# Mutating a minibinder against a bacterial hemerythrin-like domain-containing protein

Target, the hemerythrin-like protein: MPAFLFCSAQNLCKFFNSKIINGVRMKRSEYLVPLSWEHHSALVNANRIKLGVENKAPLSVIQEFVEYIWEHDLLPHFEREEEVILSREEADKIPTDIKERTLAEHQEFSTLFDQILQTAEEAEKKKLLKRFADLLVAHVRFEESEFFPSVEKEFSQEALKEIGKELKERHVPACFTWEPPFWKQ

Starting binder, 68 residues: NLPELTPEQRELLAQMLEQYDEVKEEYEELFKRQADDSPDDRKWFEWYFEMFVQRKEAMKRVLEKLEA

Backbone model:
């Protein structure tokens, strides 16, 4: 039986998040905002993992959190970037090194996740958890600083609108509740 | 055009706003930890954090309209 629950009002979170996502102003294309919003959750969750390790929370508790965010948040996020953006002909215009880094880091996350699941030794699991969190921060920065601007530069407004519709429909709303709050002392 | 919310749904929206305040502090803590090593990282996080602030303000305005 899972010892923790996703936000008890997840459906209401989804409702309100969908009602206000388009009201958020920033210098990101409105059509990429759903992905950029998911990056805020990723940064918060990366910090929670690092604090959990530093605060010596039980590694099994931290691992349960990582399993949840991987399945619910990160893997679907990576799949949308690949399937909605990188699958398009317009992606041929994105610099090759940016595309290769995006895909390589998505694969590195999958490898780290599998290693976290399979590793029984606590010292090694700590290192993998910290590596996972550090990669997550670096990956978000890379995508916000290089990948998303390249998409915004090379994709037409019509193409951006098309991907925006698909991304908005598939958006996972932020719900920041988690029990136990293992990152707190 | 906001849907009518039950008292339970209004209470939940208020709880969501509290969670956003708590998460804001976590994000600022992450921000300080990352920014200590690089002024360019600090500027990036400050720029990016503004989206989070705007979303919280939008949620607050929705709740205020429902209470009016």
């Amino acid at each position: 039986m899972p010892a923790f629950l996703f936000c008890s009002a997840q459906n209401l979170c989804k409702f309100f998040n969908s009602k206000i996502i388009n009201g958020v102003r920033m210098k990101r294309s409105e059509y990429l905002v759903p992905l950029s919003w998911e990056h805020h959750s990723a940064l918060v969750n990366a910090n929670r993992i690092k604090l959990g390790v530093e605060n010596k929370a039980p590694l099994s508790v931290i691992q349960e959190f990582v399993e949840y965010i991987w399945e619910h948040d990160l893997l679907p996020h990576f799949e949308r970037e690949e399937e909605v953006i990188l699958s398009r002909e317009e992606a041929d215009k994105i610099p090759t090194d940016i595309k290769e880094r995006t895909l390589a880091e998505h694969q590195e996350f999958s490898t780290l996740f599998d290693q976290i699941l399979q590793t029984a030794e606590e010292a090694e699991k700590k290192k993998l958890l910290k590596r996972f969190a550090d990669l997550l921060v670096a990956h978000v920065r890379f995508e916000e600083s290089e990948f998303f601007p390249s998409v915004e530069k090379e994709f037409s407004q019509e193409a951006l609108k098309e991907i925006g519709k698909e991304l908005k429909e598939r958006h996972v709303p932020a719900c920041f509740t988690w029990e136990p709050p293992f990152w707190k002392q | 055009n906001l849907p009518e919310l039950t008292p339970e749904q209004r209470e939940l929206l208020a709880q969501m706003l509290e969670q956003y305040d708590e998460v804001k502090e976590e994000y600022e803590e992450l921000f300080k930890r990352q920014a200590d090593d690089s002024p360019d990282d600090r500027k990036w996080f400050e720029w990016y954090f503004e989206m989070f602030v705007q979303r919280k303000e939008a949620m607050k305005r929705v709740l205020e309209k429902l209470e009016a």

The binder lays two helices across a largely helical site. Target W37, H40, L43, V44 and F176 form its middle, with charged target residues such as R48, R141 and E144 around them. Every structure and outcome here reflects a computed view of the interface, not a measurement.

Each step mutates the reference, meaning the best design so far. Mutated positions are always the binder's.

## Step 1: E to S at position 26, L to F at 30, Y to F at 48, F to A at 52

Binder E26 forms a salt bridge with target R48, and L30 rests on target L43 and N47. Binder Y48 hydrogen-bonds to target E144 and the backbone of S36 and H40, while F52 covers target W37, H40 and F176.

Against the reference, this variant loses on predicted affinity and is dropped. Its pose is too uncertain to read. Losing a bonded hydroxyl and a packed ring may contribute, but no mutation is isolated.

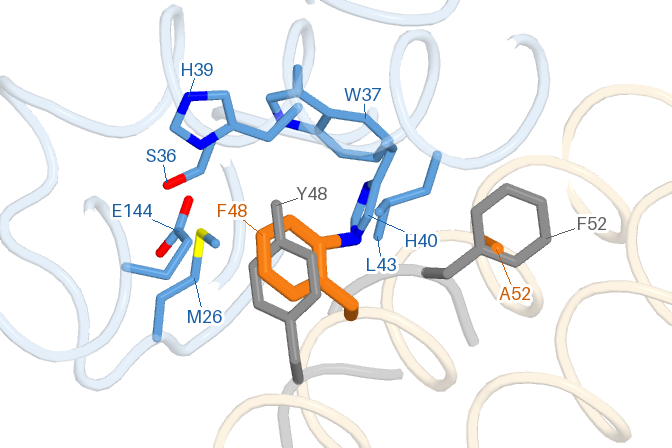
Y to F at position 48 and F to A at 52 near target S36, W37, H40 and E144, with old side chains gray, new ones orange and target residues blue. Here and below, any dashes link polar atoms that lie close in one sampled model; some don't hold up in repeat predictions, and the text doesn't count them.

## Step 2: E to A at position 26, Q to M at 54, R to Q at 55, A to L at 58

Binder E26 pairs with target R48, Q54 bonds to the backbone of target R25, and A58 touches target I20. Binder R55 hydrogen-bonds to target N17 and lies against target I20 and W37.

Predicted affinity after these mutations stands below that of the reference, which stays. No reliable pose emerges, so the loss of polar contacts is only a possible cause.

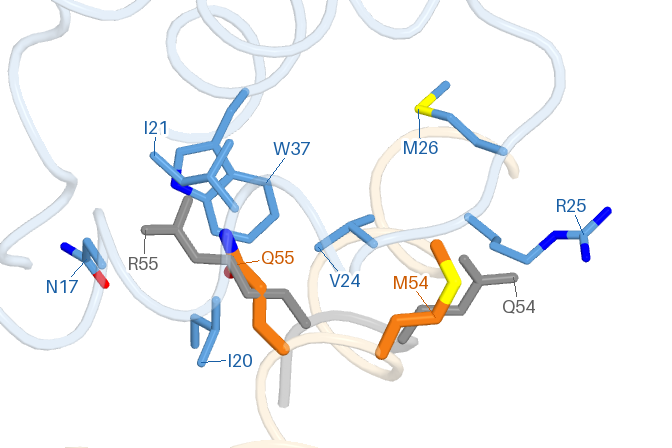
R to Q at position 55 and Q to M at 54, laid onto the earlier pose, near target N17, I20, R25 and W37.

## Step 3: W to F at position 44, Y to M at 48, M to E at 51

Binder W44 lies on target R141 and E144. Binder Y48 sits against target H40, L43 and E144, and M51 spans target V24, M26, S36, W37 and H40.

Per the model, binding moves sharply upward, and this variant becomes the reference. Binder F44 keeps the old partners and adds target L43 and V140. Binder M48 gives up the hydrogen bonds but retains the packing and adds target H39, while E51 only grazes the target. The smaller ring and flexible methionine may fit this helical surface better, though the three mutations cannot be separated.

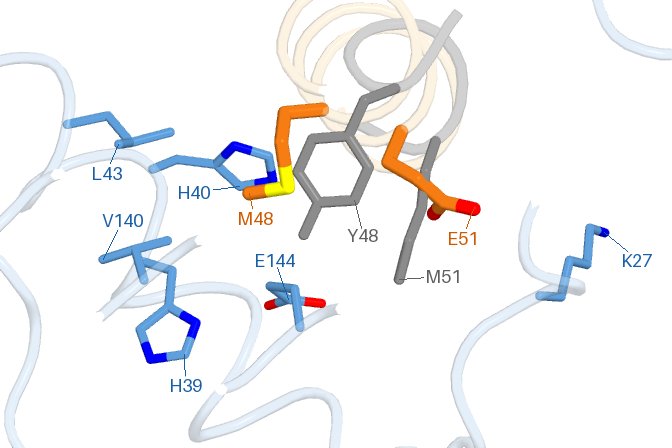
Y to M at position 48 and M to E at 51, with the old binder laid onto the new pose, near target K27, H39, H40, L43 and E144.

## Step 4: Q to M at position 34

Binder Q34 only brushes target K50 and V137.

The mutation is worth a look, because it impairs predicted binding even though M34 now rests on target L43 and V137. The contacts do not explain the loss, and Q34 stays.

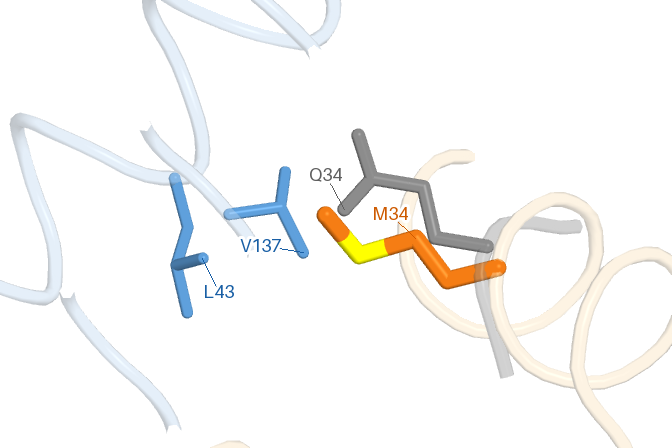
Q to M at position 34, with the old binder laid onto the new pose, near target L43 and V137.

## Step 5: W to Y at position 47

Binder W47 leans on target R25, in a loop.

Were the binder to take on tyrosine here, the expected result would be improved binding, so the mutation is kept. Binder Y47 lies against target K27, and V23 regains a contact with target V44 lost in step 3. A smaller, more polar ring may suit this basic loop.

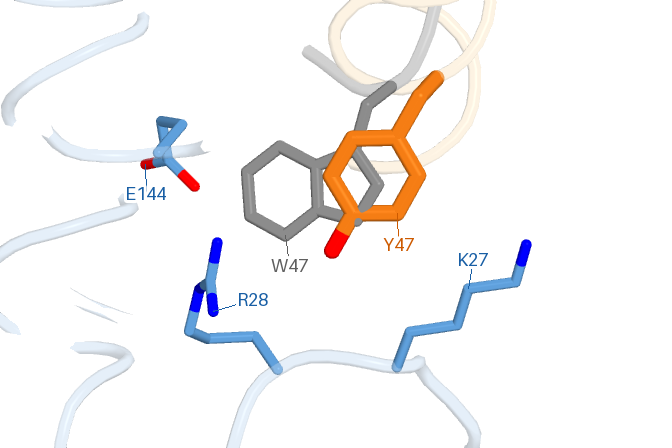
W to Y at position 47, with the old binder laid onto the new pose, near target K27, R28 and E144.

## Step 6: Y to A at position 27, L to T at 30, F to E at 44, E to Y at 51

Binder Y27 hydrogen-bonds to target H40 and covers target L43 and V44. Binder L30 meets target L43 and N47, F44 meets target V140, R141 and E144, and E51 touches target M26.

Against the reference, the variant loses heavily on predicted affinity and is discarded. It cannot be placed with confidence. Plausibly, removing two aromatic rings hollows out the interface, and binder E44 may also repel target E144.

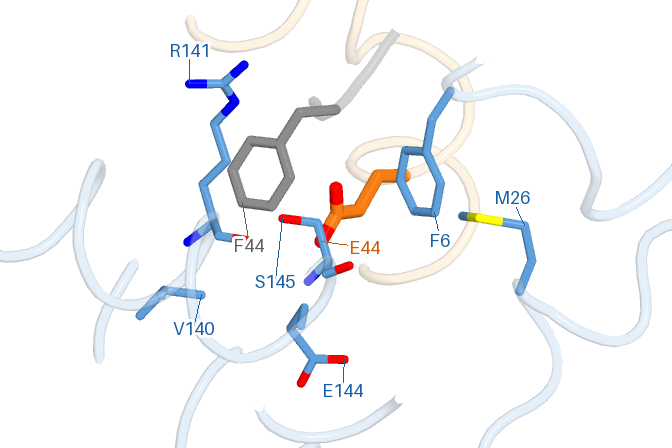
F to E at position 44 near target V140, R141 and E144.

## Step 7: Q to N at position 34, F to Y at 52, Q to N at 54

Binder F52 sits against target W37, H40 and F176. Binder Q34 just reaches target K50, and Q54 skims target V24 to M26.

Computed affinity after these mutations stands below that of the reference, so none is kept. The pose shifts, binder Y52 retains only target H40, N34 remains marginal and N54 has no stable partner. The added hydroxyl may fit poorly among the target's rings, although the shortened amides could also matter.

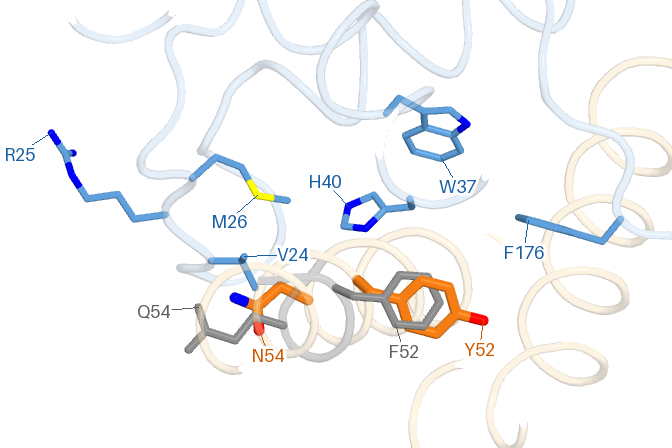
F to Y at position 52 and Q to N at 54 near target R25, W37, H40 and F176.

## Step 8: M to Q at position 16, L to I at 30, R to E at 33, E to M at 51

Binder M16 grazes target L12 and P173, L30 rests on target L43 and N47, and E51 touches target M26. Binder R33 hydrogen-bonds to target N47 and pairs with target E54.

Per the model, binding moves far downward, and the reference holds. Binder E33 finds target K50 and M51 finds target V33, while I30 keeps target N47 and Q16 brushes target A174. However, the pose shifts, parting binder Y20 from target W37 and breaking the bond from Y27 to target H40. The charge changes may pull the binder off these central contacts.

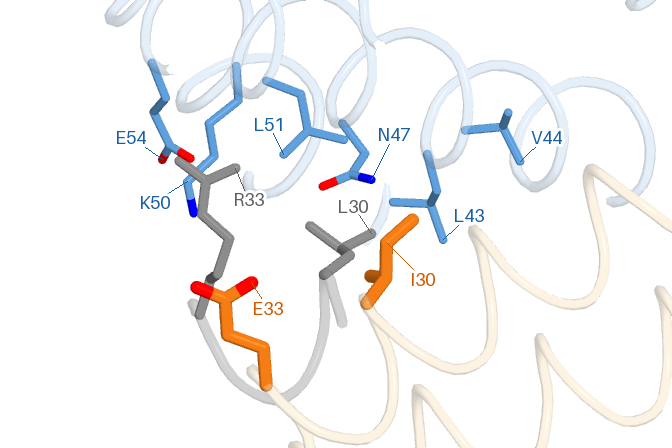
L to I at position 30 and R to E at 33 near target L43, N47, K50 and E54.

## Step 9: L to P at position 12, F to S at 52, R to E at 55, V to A at 62

Binder L12 touches target S8 and L12, F52 covers target W37, H40 and F176, and V62 meets target I20. Binder R55 bonds to the backbone of target I21 and lies along target V33 and W37.

This set is notable because it severely impairs predicted binding, and it is dropped. Without a dependable pose the cause is conjecture: proline may disturb the first helix, while the other mutations strip packing from the second and reverse a charge.

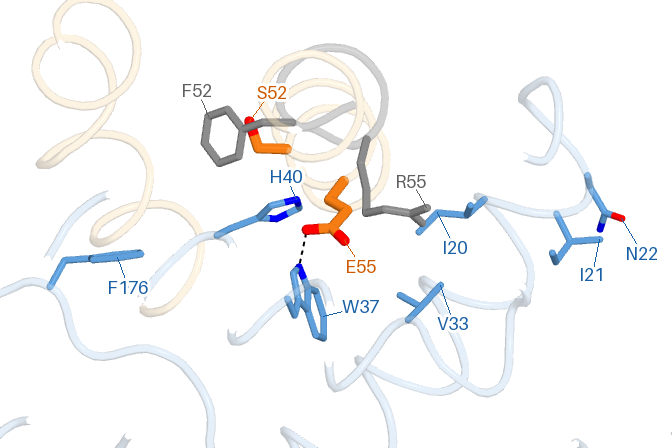
R to E at position 55 and F to S at 52 near target I21, V33, W37, H40 and F176.

## Step 10: Q to E at position 9, L to I at 30, F to W at 45, E to D at 50

Binder L30 contacts target L43 and N47, and F45 contacts target L43 and V137. Binder Q9 brushes target L12, while E50 has no lasting partner.

Were the binder to adopt these mutations, the predicted result would be better binding, and all four are carried forward. Binder I30 now meets target V44 and N47, W45 keeps the same partners, and neither E9 nor D50 holds a steady contact. The larger ring may cover its hydrophobic patch more fully, but its share is unknown. I30 also appears in step 8, so it does not decide the outcome alone.

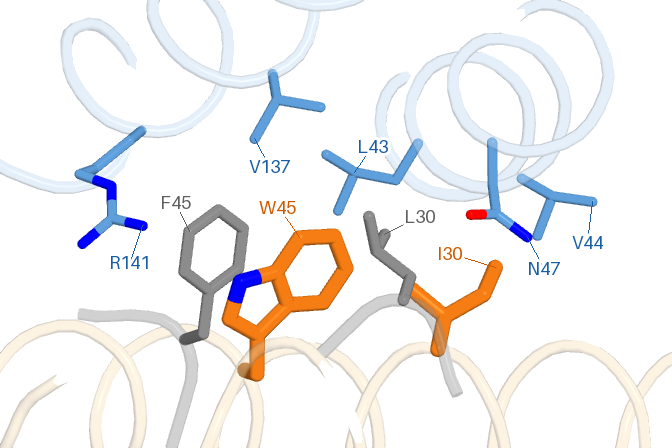
L to I at position 30 and F to W at 45 near target L43, V44, N47 and V137.

## Step 11: M to Q at position 16, E to D at 51

Binder M16 rests on target P173, and E51 only skims target W37 and H40.

Against the reference, the variant wins on predicted affinity and replaces it. Binder D51 hydrogen-bonds to target H40. Binder Q16 touches target L12 and bonds to the backbone of target A174, while Q19 gains a bond to the backbone of target F176. These polar contacts together may explain the gain. Q16 makes no such bond in step 8, so its value probably depends on the pose.

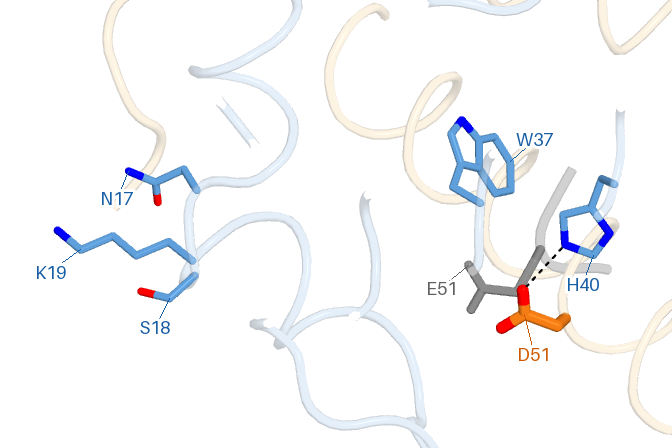
E to D at position 51 near target W37 and H40.

## Step 12: D to G at position 40

Binder D40 makes only glancing contact with target R141.

Predicted affinity after the mutation stands about level with that of the reference, which is retained. Binder G40 has no stable partner, and gains elsewhere, such as F44 meeting target E144, bring no clear benefit. The aspartate seems dispensable.

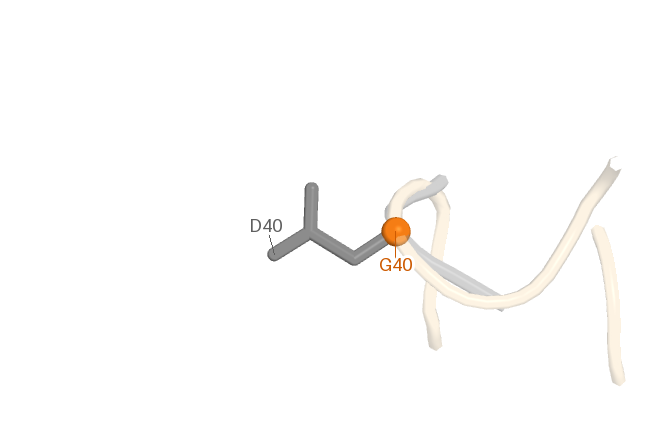
D to G at position 40, with no target residue close enough to draw.

## Step 13: D to G at position 40, E to T at 46, R to K at 55

Binder D40 grazes target R141, E46 has no regular partner, and R55 lies across target V33 and W37.

Per the model, binding moves neither clearly up nor down, and the reference stays. The backbone of binder G40 bonds to target R141, T46 remains unengaged, and K55 keeps both partners while adding target M26. Lysine's long, positively charged side chain appears able to stand in for arginine.

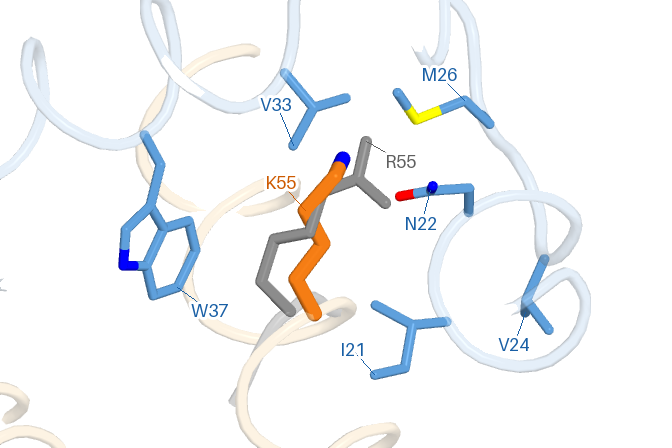
R to K at position 55 near target M26, V33 and W37.

## Step 14: L to A at position 66

Binder L66, near the chain's end, has no consistent contact with the target.

The mutation is informative because it leaves predicted binding about where it is. Binder A66 is equally unengaged, suggesting that this position lies outside the interface. The reference keeps L66.

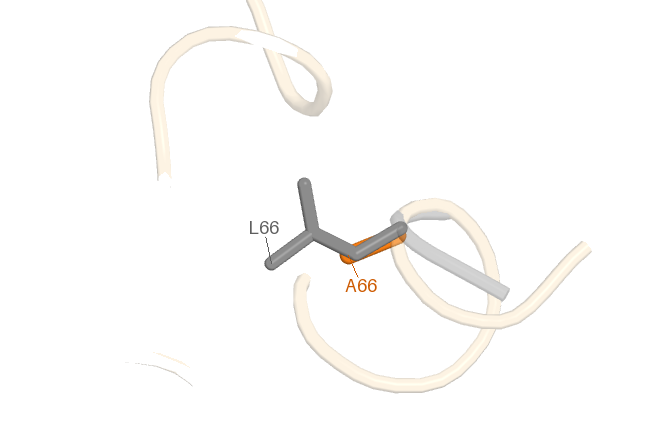
L to A at position 66, with no target residue within drawing range.

## Step 15: Q to P at position 19, I to V at 30, R to A at 55

Binder Q19 bonds to the backbone of target F176, I30 meets target V44 and N47, and R55 covers target V33 and W37.

Were the binder to take these on, the expected result would be a large loss of binding, so they are left out. Binder P19 loses the bond, V30 trades target V44 for L43, and A55 touches target F16 and W37. The pose shifts, and binder F44 leaves target L43 and V140. A mid-helix proline and the truncation at 55 are both plausible causes.

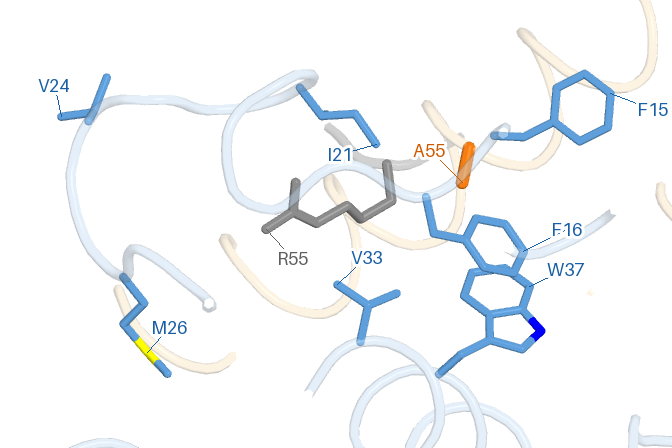
R to A at position 55 near target F16, V33 and W37.

## Step 16: E to D at position 4, D to G at 40, D to E at 51

Binder E4 brushes target K14, D40 grazes target R141, and D51 hydrogen-bonds to target H40.

Against the reference, the variant roughly ties on predicted affinity and is not adopted. Binder D4 and G40 contribute little contact, while E51 keeps the bond and adds target M26. Either acid seems to serve, which hints that Q16 matters to the gain in step 11.

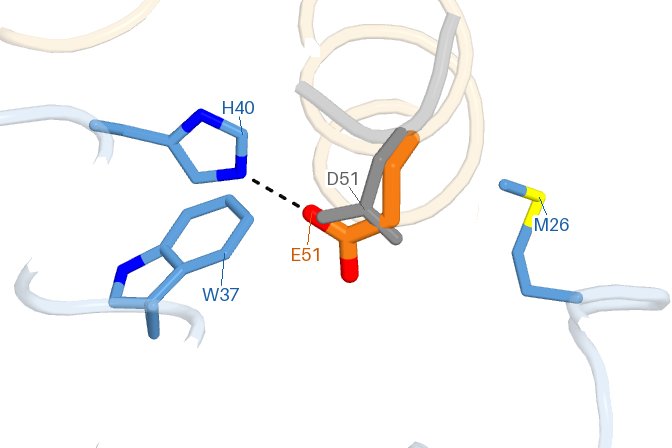
D to E at position 51 near target M26, W37 and H40.

## The best design

The step 11 variant is the best overall, with predicted binding far better than the start. It combines the mutations of steps 3, 5, 10 and 11, leaving binder E9, Q16, I30, F44, W45, Y47, M48, D50 and D51.

Final sequence: NLPELTPEERELLAQQLEQYDEVKEEYEEIFKRQADDSPDDRKFWEYMFDDFVQRKEAMKRVLEKLEA

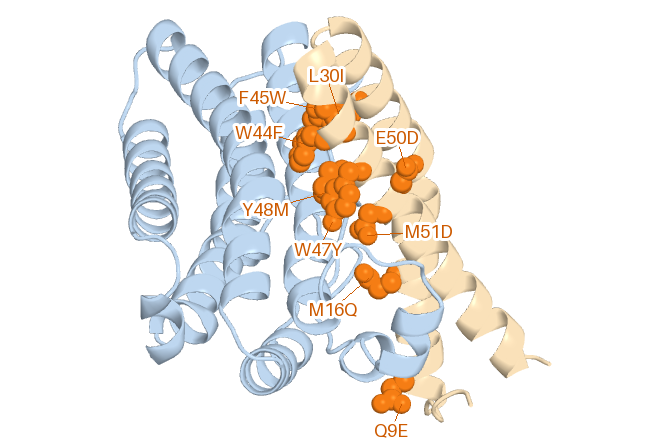
The final complex, with the target pale blue, the binder pale orange and side chains that differ from the start as orange spheres.

## What this target wants from a binder

The predictions favor hydrophobic cover over target L43, V44, V137 and V140, supplied by binder V23, Y27, I30, F44, W45 and M48. They favor surrounding target H40 with binder F52 and with hydrogen bonds from Y27 and an acid at 51. Target W37 takes binder Y20, M59 and a long basic residue, R or K, at 55.

At the rim, tyrosine is preferred to tryptophan at binder position 47, and glutamines at 16 and 19 bond to the target's loop backbone. In the final model, binder E9, E26 and D41 pair with target K14, R48 and R141, respectively. Binder positions 4, 40, 46 and 66 tolerate the changes tried.

The predictions disfavor methionine at binder position 34, despite its added contacts. They also disfavor variants that put proline in the first helix, remove the rings at 27 and 44, replace F52, reverse the charge at 33 or lose the basic side chain at 55, though each of these warnings comes from mutations made in groups.